# Nanobody contacts on a putative pre-16S rRNA nuclease

The surface covered by the nanobody spans several strands, their flanking helices and a lysine-rich loop on a putative pre-16S rRNA nuclease from Gammaproteobacteria. All structures and outcomes described here are computed predictions, untested by experiment.

Target sequence: MKKTSVVIAFDFGLKRIGCAIGQNLTNTANPLGTISNSRSGIDWNRIEQWIEEWQPDKLIIGKTKKADGSKSDLDEAINIFANKLRKKNIPVDYVDEARSSIEAREILKIKRRIGSNKKIKKEMIDAISASIIAERWLKYNN

Starting nanobody sequence: EVQLVESGGGVVQPGGSLRLSCVASRIIFDLLYMAWYRQTPGNQRDWLATIALFGLTNYADSVKGRFTVSRDNAKNTVYLQMNSLRPEDTALYYCRDRDHDYWGQGTLVTVSS

Backbone model:
Amino acid sequence: MKKTSVVIAFDFGLKRIGCAIGQNLTNTANPLGTISNSRSGIDWNRIEQWIEEWQPDKLIIGKTKKADGSKSDLDEAINIFANKLRKKNIPVDYVDEARSSIEAREILKIKRRIGSNKKIKKEMIDAISASIIAERWLKYNN
Amino acid sequence: EVQLVESGGGVVQPGGSLRLSCVASRIIFDLLYMAWYRQTPGNQRDWLATIALFGLTNYADSVKGRFTVSRDNAKNTVYLQMNSLRPEDTALYYCRDRDHDYWGQGTLVTVSS
């Protein structure tokens, strides 16, 4: 019998980090929010609040892999972020994000859920991208 | 600036029901992660329920099974359906934007015979 599990996924960027929660039982994901990765640093308090509330079994980071096997320009920053996450004693895993853009179809789905007349803010897109990362992890590992 | 306005409070008998609303009064709906809290005099605000953008919910044990949080994204509104109300549910009820840490002014619920 498959255990119920909860994951928090991150779409890590140099300027912003999108965050989402995924649930194994329903095989669904929800965007939670976006935090700034500014000169003043990452808002770890926000991340810790999400971890405390949802008690995830695993943390997921989207990772871009170039076709030639070389590392992306973000790899060092992602590794630093992942190591800080690992200090919370929750396993960290990766999802290969081969194409990072939100597809037109996903944009239309979002507009149906929030009303077709509304402009979607950039920070909402980042959080939704994290939910896609969570969905991919769930699909691959279930 | 985002302003949250709670409504729907009132006086109700034990065992009764109320539905609270929380409306965002600004031009773009971006309330990804919303919650309800309540407060009695002299106490801190207690978390009751959370709802994410696409309907994932979580509840405090004290209200699980009696309270239901929901949202209408087209109307920028979050709801709290409160059933089987008890005198200890008497409190000032607040909604909160967890992502931006905005609070409403509260709506009073009184449960008395």
């Amino acid at each position: 019998m498959k255990k119920t599990s909860v994951v928090i996924a991150f779409d890590f960027g140099l300027k912003r980090i999108g965050c989402a929660i995924g649930q194994n039982l329903t095989n669904t994901a929800n965007p939670l929010g976006t935090i700034s990765n500014s000169r003043s640093g990452i808002d770890w308090n926000r991340i810790e609040q999400w971890i405390e509330e949802w008690q995830p079994d695993k943390l997921i980071i989207g990772k871009t892999k170039k076709a030639d096997g070389s590392k992306s320009d973000l790899d060092e920053a992602i590794n630093i972020f992942a190591n800080k996450l690992r200090k919370k004693n929750i396993p960290v895993d990766y999802v290969d994000e081969a194409r990072s853009s939100i597809e037109a179809r996903e944009i239309l789905k979002i507009k149906r859920r929030i009303g077709s007349n509304k402009k979607i803010k950039k920070e909402m897109i980042d959080a939704i991208s994290a939910s896609i990362i969570a969905e991919r992890w769930l699909k691959y590992n279930n | 600036e985002v302003q949250l306005v709670e409504s729907g409070g009132g006086v109700v008998q034990p065992g009764g029901s109320l539905r609270l609303s929380c409306v965002a009064s600004r031009i773009i709906f971006d309330l990804l992660y919303m919650a309800w809290y309540r407060q009695t005099p002299g106490n801190q605000r207690d978390w009751l329920a959370t709802i994410a953008l696409f309907g994932l919910t979580n509840y405090a044990d004290s209200v699980k099974g009696r309270f239901t949080v929901s949202r209408d994204n087209a109307k920028n509104t979050v709801y709290l359906q409160m059933n089987s109300l008890r005198p200890e549910d008497t409190a000032l009820y607040y909604c909160r934007d967890r992502d931006h840490d905005y609070w409403g002014q509260g709506t009073l619920v009184t449960v008395s015979s």

Residues are numbered sequentially along each chain, without an antibody numbering scheme. Each variant was made from, and compared with, the best design so far.

## 1. L56N

Binder L56, in CDR2, rested against target I21, Q23, N30 and W54. Predicted affinity after L56N turned out far lower, and the starting design was kept. No reliable binding pose emerged, probably because a polar amide could not replace leucine against the greasy I21 and W54.

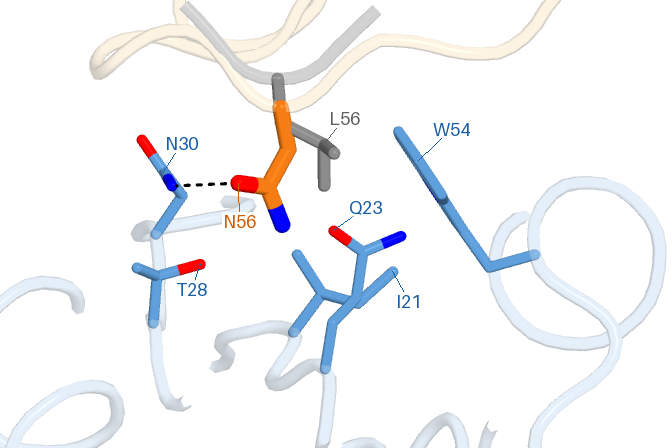
Binder L56N near target I21, Q23, N30 and W54, with the old side chain in gray, the new one in orange and target residues in blue. In every panel, a dashed line is a polar contact in that particular model; only those that persist from model to model count as bonds in the text.

## 2. L53Y

Binder L53, also in CDR2, lay against target P31 and I114. In this binder, L53Y sharply reduced predicted binding and was dropped. The variant could not be placed with confidence; the rigid ring may have been too large for the space.

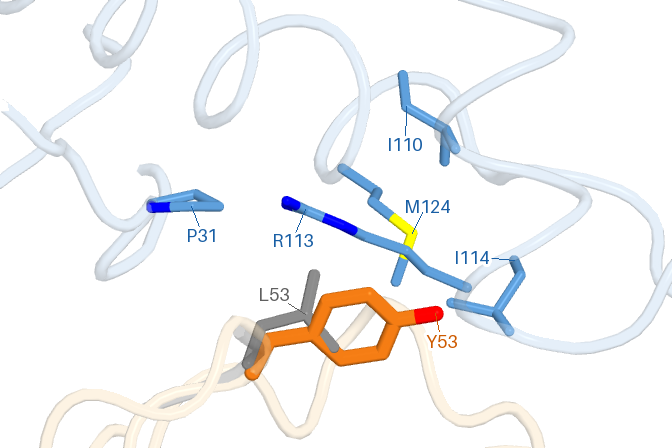
Binder L53Y near target P31, I114 and M124, with the variant laid onto the earlier design's pose.

## 3. F29Y and L56M

Binder F29, in CDR1, touched target K118, while binder L56 met target I21, Q23, N30 and W54. Together, F29Y and L56M seemed to help predicted binding, and both were carried forward.

Binder Y29 lay along target K119, I120 and K121, and M56 kept the leucine's partners except N30. CDR1 also rearranged: binder I28 and D30 left target K121, I27 reached target K118, and D30 met target I114 and S116. The new loop fit or the flexible, still hydrophobic methionine could have helped, but neither substitution was tried alone.

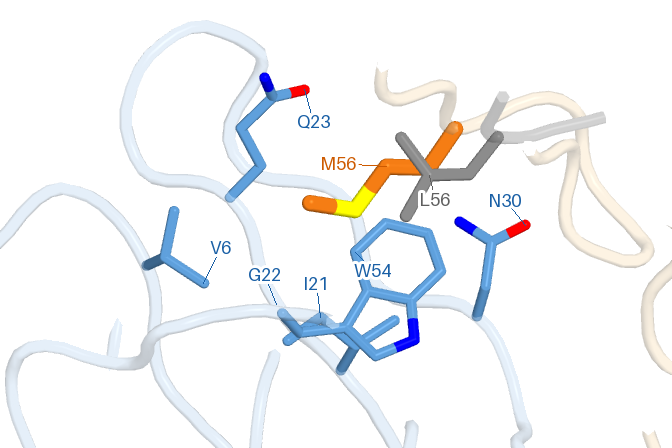
Binder L56M with target I21, Q23, N30 and W54.

## 4. F54E

Binder F54, in CDR2, contacted target N30, P31, R113 and I114, and its backbone hydrogen-bonded to N30. The predicted effect of F54E on affinity was severely detrimental, so phenylalanine stayed. No dependable pose was found. Although target R113 offered an opposite charge, the site probably needed a broad nonpolar face over P31 and I114.

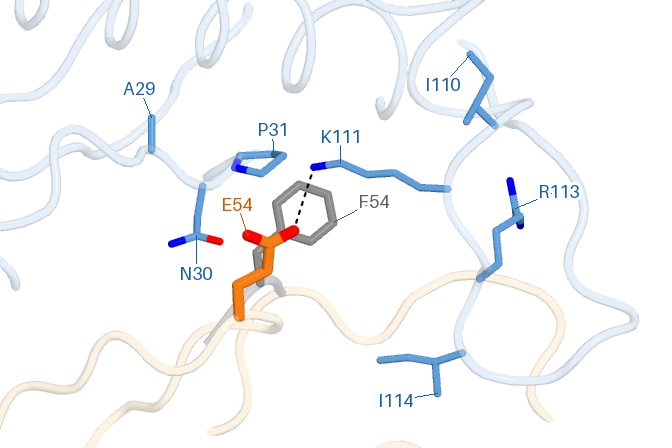
Binder F54E near target N30, P31, R113 and I114.

## 5. G55N

Binder G55 hydrogen-bonded to target N30 through its backbone. Modelled affinity following G55N turned out much lower, and the substitution was discarded. With no credible pose, the cause was uncertain, but glycine may have permitted a tight CDR2 turn that other residues would strain.

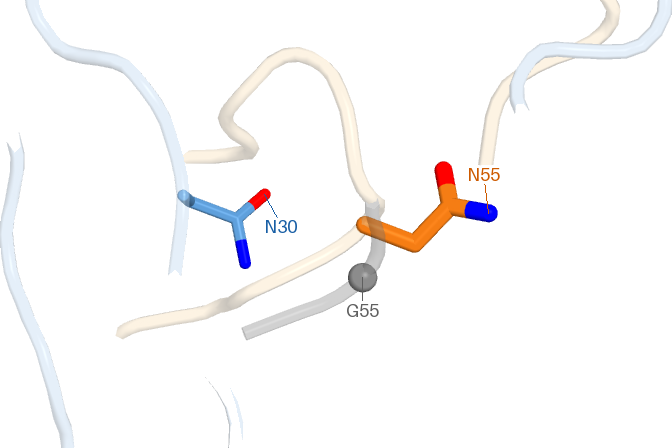
Binder G55N beside target N30.

## 6. I27Q and F54D

Binder I27, in CDR1, touched target K118, and binder F54 covered target N30, P31, R113 and I114. Predicted affinity with I27Q and F54D was far lower, and neither was kept. The complex had no trustworthy pose. The result with F54E made the acid at position 54 the likelier cause, though I27Q was not isolated.

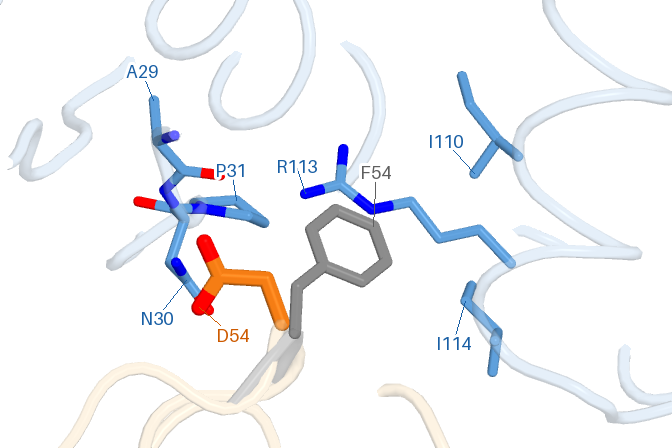
Binder F54D near target N30, P31, R113 and I114, with the variant superimposed on the earlier design's pose.

## 7. D30I

Binder D30, in CDR1, touched target I114, hydrogen-bonded to S116 and formed a salt bridge with K118. D30I boosted predicted binding and joined the best design so far.

The isoleucine contacted target I114 and M124. Binder I28 and I30 made backbone-to-backbone hydrogen bonds with target K119, while the backbones of binder S25 and I27 bonded to target K118. Nonpolar packing and closer pairing of the loops apparently outweighed the aspartate's polar bonds and a few other lost contacts.

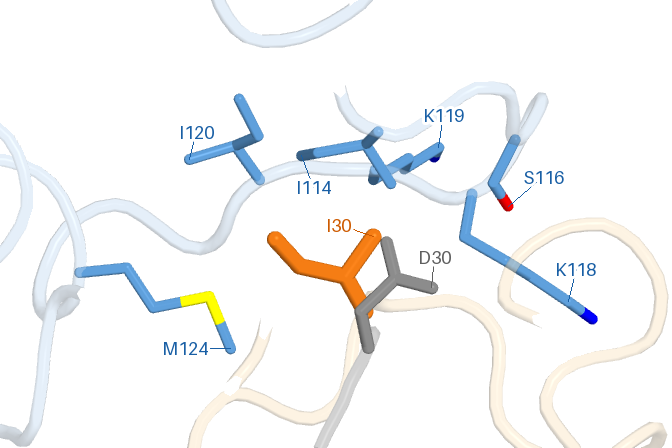
Binder D30I with target I114, S116, K118, K119 and M124.

## 8. G55E

Binder G55 still offered its backbone to target N30. G55E seemed to hurt predicted binding badly, and glycine was retained. No convincing pose emerged. Similar losses with a neutral amide and an acid suggested that the trouble lay in adding a side chain, whatever its charge.

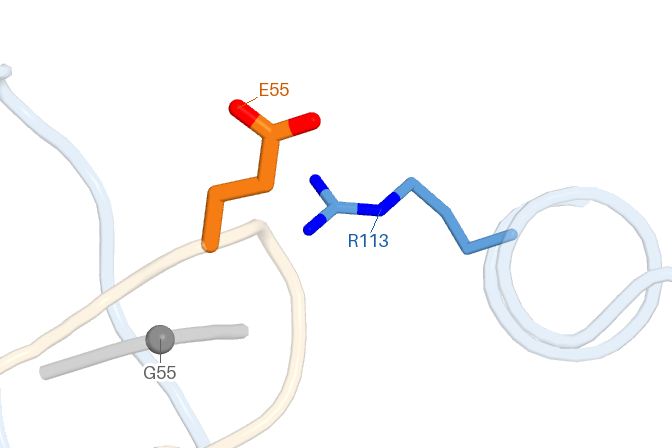
Binder G55E near target R113.

## 9. A52L

Binder A52, in CDR2, touched only target N30. After A52L, the predicted affinity for the target was higher, and this variant became the best design so far. Leucine kept N30 and reached target L32 and W54, probably filling hydrophobic space that alanine had left empty. Binder Y33 also gained packing against target E53, while binder M56 lost a contact with target V6.

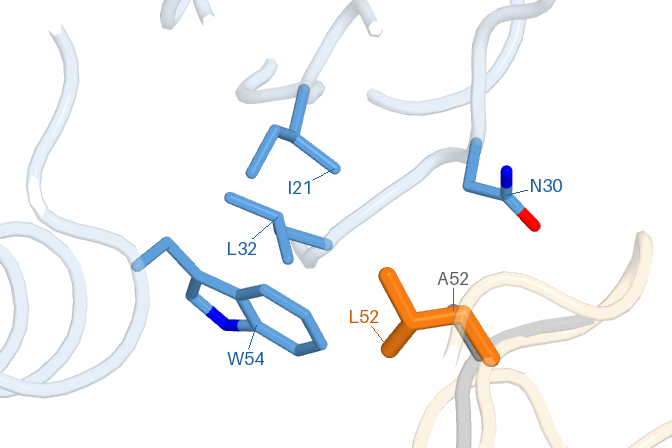
Binder A52L with target I21, N30, L32 and W54.

## 10. L53Q

Binder L53 bridged target P31 and I114. The computed effect of L53Q on affinity was detrimental, so leucine remained. Glutamine only grazed target N30 and I114, and several CDR1 backbone bonds to target K118 and K119 disappeared. New contacts elsewhere, including with target M124, apparently did not offset placing a polar group on a nonpolar patch.

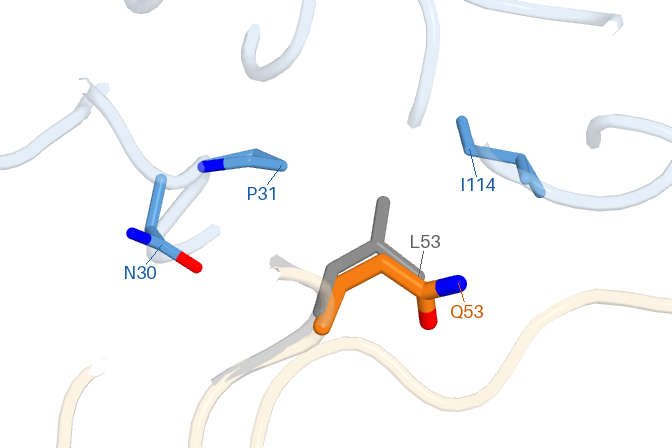
Binder L53Q with target N30, P31 and I114.

## 11. L52I

Binder L52 sat against target N30, L32 and W54. Predicted affinity following L52I turned out lower, and the substitution was set aside. Isoleucine touched the same residues, and only the backbone bond from binder S25 to target K118 was lost. The contacts explained little, although branching nearer the backbone may have fitted less well.

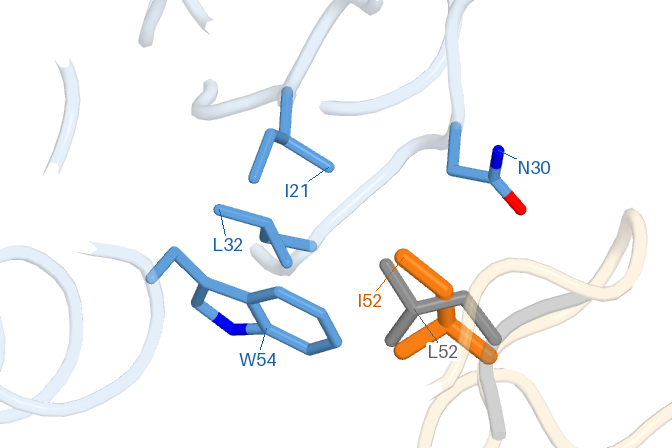
Binder L52I with target N30, L32 and W54.

## 12. T50L and N58S

Binder T50 and N58, both in CDR2, touched target W54 and hydrogen-bonded to target E53, with N58 bonding to its backbone. In this binder, T50L and N58S together reduced predicted binding and were not adopted.

Both new residues still touched target W54, and L50 lay against E53, but both hydrogen bonds were gone. Binder Y33 also lost its packing on E53. Leaving that glutamate with fewer polar partners was a plausible cost, which could not be divided between the substitutions.

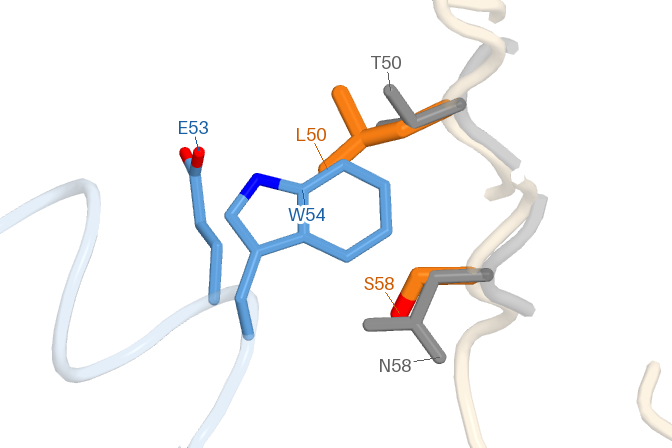
Binder T50L and N58S with target E53 and W54.

## 13. I28V

Binder I28, in CDR1, made a backbone-to-backbone hydrogen bond with target K119. I28V seemed to matter little for predicted binding, and isoleucine stayed. Valine preserved the bond, consistent with a position that worked mainly through its backbone.

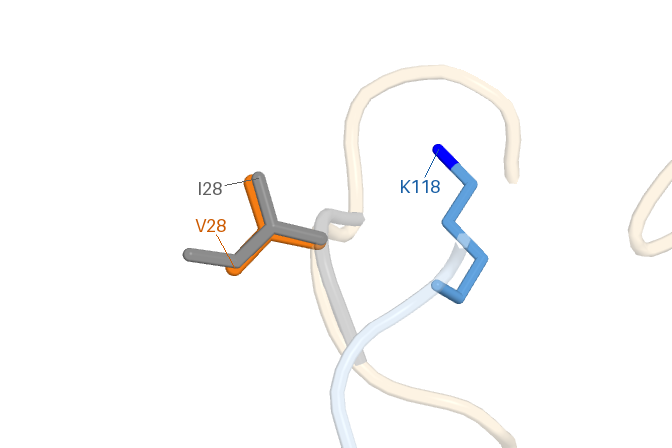
Binder I28V near target K118.

## 14. L53D

Binder L53 supplied nonpolar contact with target P31 and I114. After L53D, the modelled affinity was lower, and the best design so far was unchanged.

Aspartate exchanged that packing for a hydrogen bond to target N30. Neighboring contacts shifted, and binder S25 and I27 lost their backbone bonds to target K118. Taken with tyrosine and glutamine, this suggested a site suited to a medium-sized aliphatic side chain.

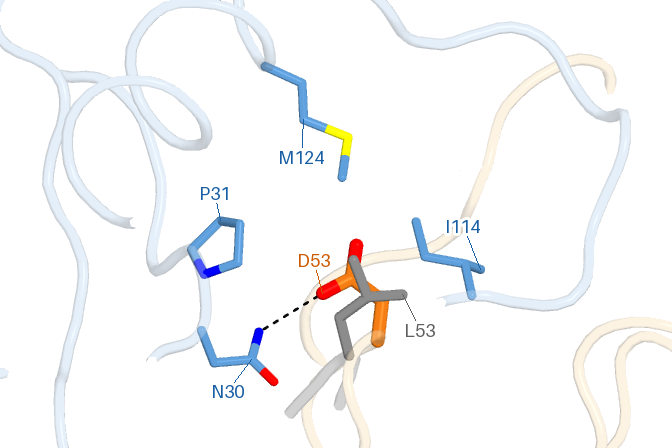
Binder L53D with target N30, P31, I114 and M124.

## 15. L32M

Binder L32, in CDR1, contacted target P31 and M124. Essentially no effect on affinity was expected from L32M, and it was not carried forward. Methionine reached the same partners, so either hydrophobic chain appeared adequate.

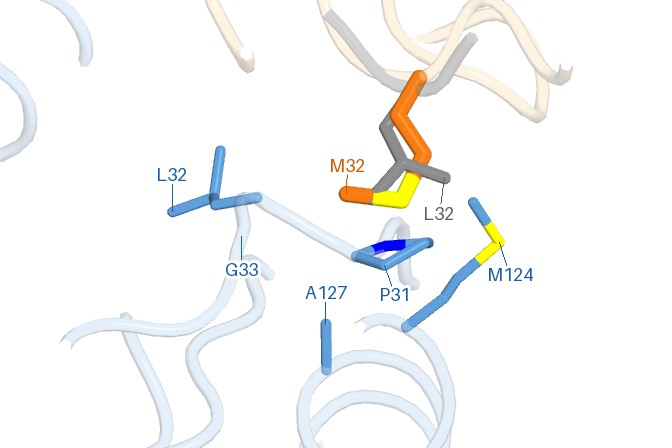
Binder L32M with target P31, L32, M124 and A127.

## 16. I28T and Y33E

Binder I28 bonded to the backbone of target K119. Binder Y33, in CDR1, lay against target L32, W50, E53 and W54 and hydrogen-bonded to the last two. Predicted affinity following I28T and Y33E turned out about the same, and neither was retained.

Binder T28 kept the backbone bond. Binder E33 formed a salt bridge with target R46 and a hydrogen bond to W50, but sat near the like-charged E53. Binder D99 lost its own salt bridge to target R46, and binder R98 came close to that positive residue. Gains and losses may have cancelled, though the pairing left each substitution's effect uncertain.

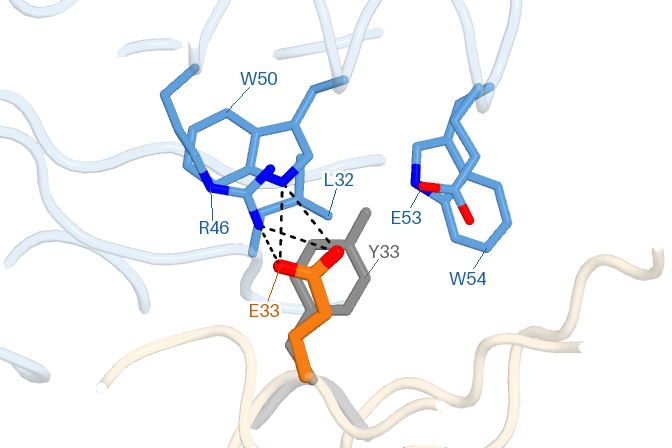
Binder Y33E with target L32, R46, W50, E53 and W54.

## 17. Y33F

Binder Y33 combined ring packing on target L32, W50, E53 and W54 with hydrogen bonds to E53 and W54. Y33F reduced predicted binding, so tyrosine was kept. Phenylalanine lost the bonds and only brushed those residues. The hydroxyl probably anchored the ring, whereas glutamate had found polar partners of its own.

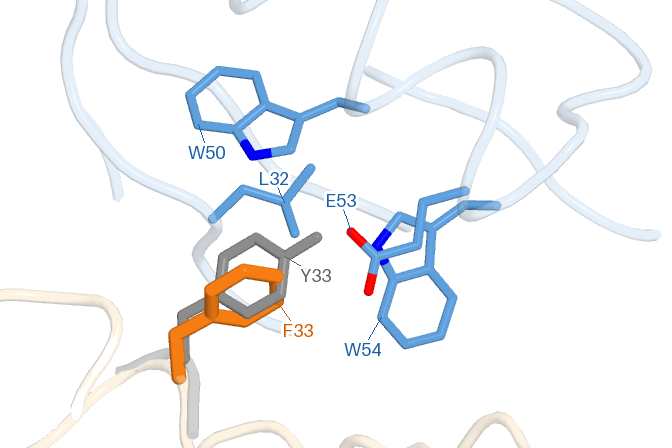
Binder Y33F with target L32, W50, E53 and W54.

## What the predictions favor

The best design overall came from variant 9 and carried F29Y, D30I, A52L and L56M. It had a confidently modelled interface and was predicted to bind far better than the starting nanobody.

Final nanobody sequence: EVQLVESGGGVVQPGGSLRLSCVASRIIYILLYMAWYRQTPGNQRDWLATILLFGMTNYADSVKGRFTVSRDNAKNTVYLQMNSLRPEDTALYYCRDRDHDYWGQGTLVTVSS

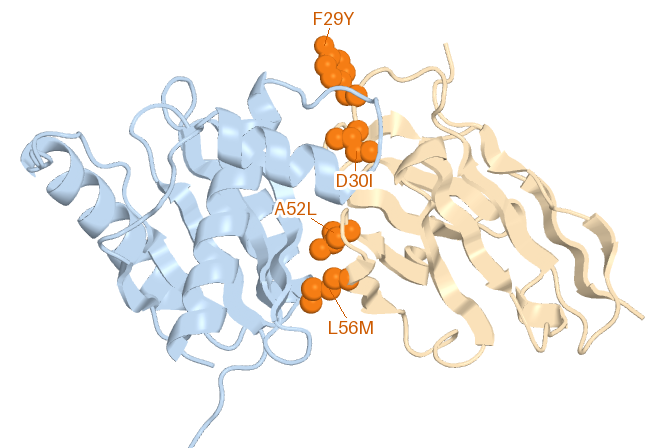
The whole final complex, with the target in pale blue, the binder in pale orange and side chains that differ from the start as orange spheres.

The predictions favored a hydrophobic core supplied largely by CDR2. Binder L52 and M56 covered target W54 and nearby strand residues, while binder L53 and F54 covered target P31 and I114. Leucine was preferred at 52 and 53, phenylalanine at 54, a nonpolar chain at 56 and glycine at 55.

Along the target's lysine-rich loop, they favored CDR1 backbone hydrogen bonds to K118 and K119, with isoleucine at binder position 30 against target I114. Binder Y29 lay along this loop, though its benefit was never separated from that of M56. Binder positions 28 and 32 tolerated conservative substitutions.

Around target E53, the favored design kept hydrogen bonds from binder Y33, T50 and N58, with CDR3 salt bridges from binder R98 to target E53 and binder D99 to target R46. The predictions argued against removing those hydrogen bonds without replacement, putting small polar or acidic residues at binder positions 53, 54 or 56, enlarging 53 to tyrosine, or adding a side chain at 55.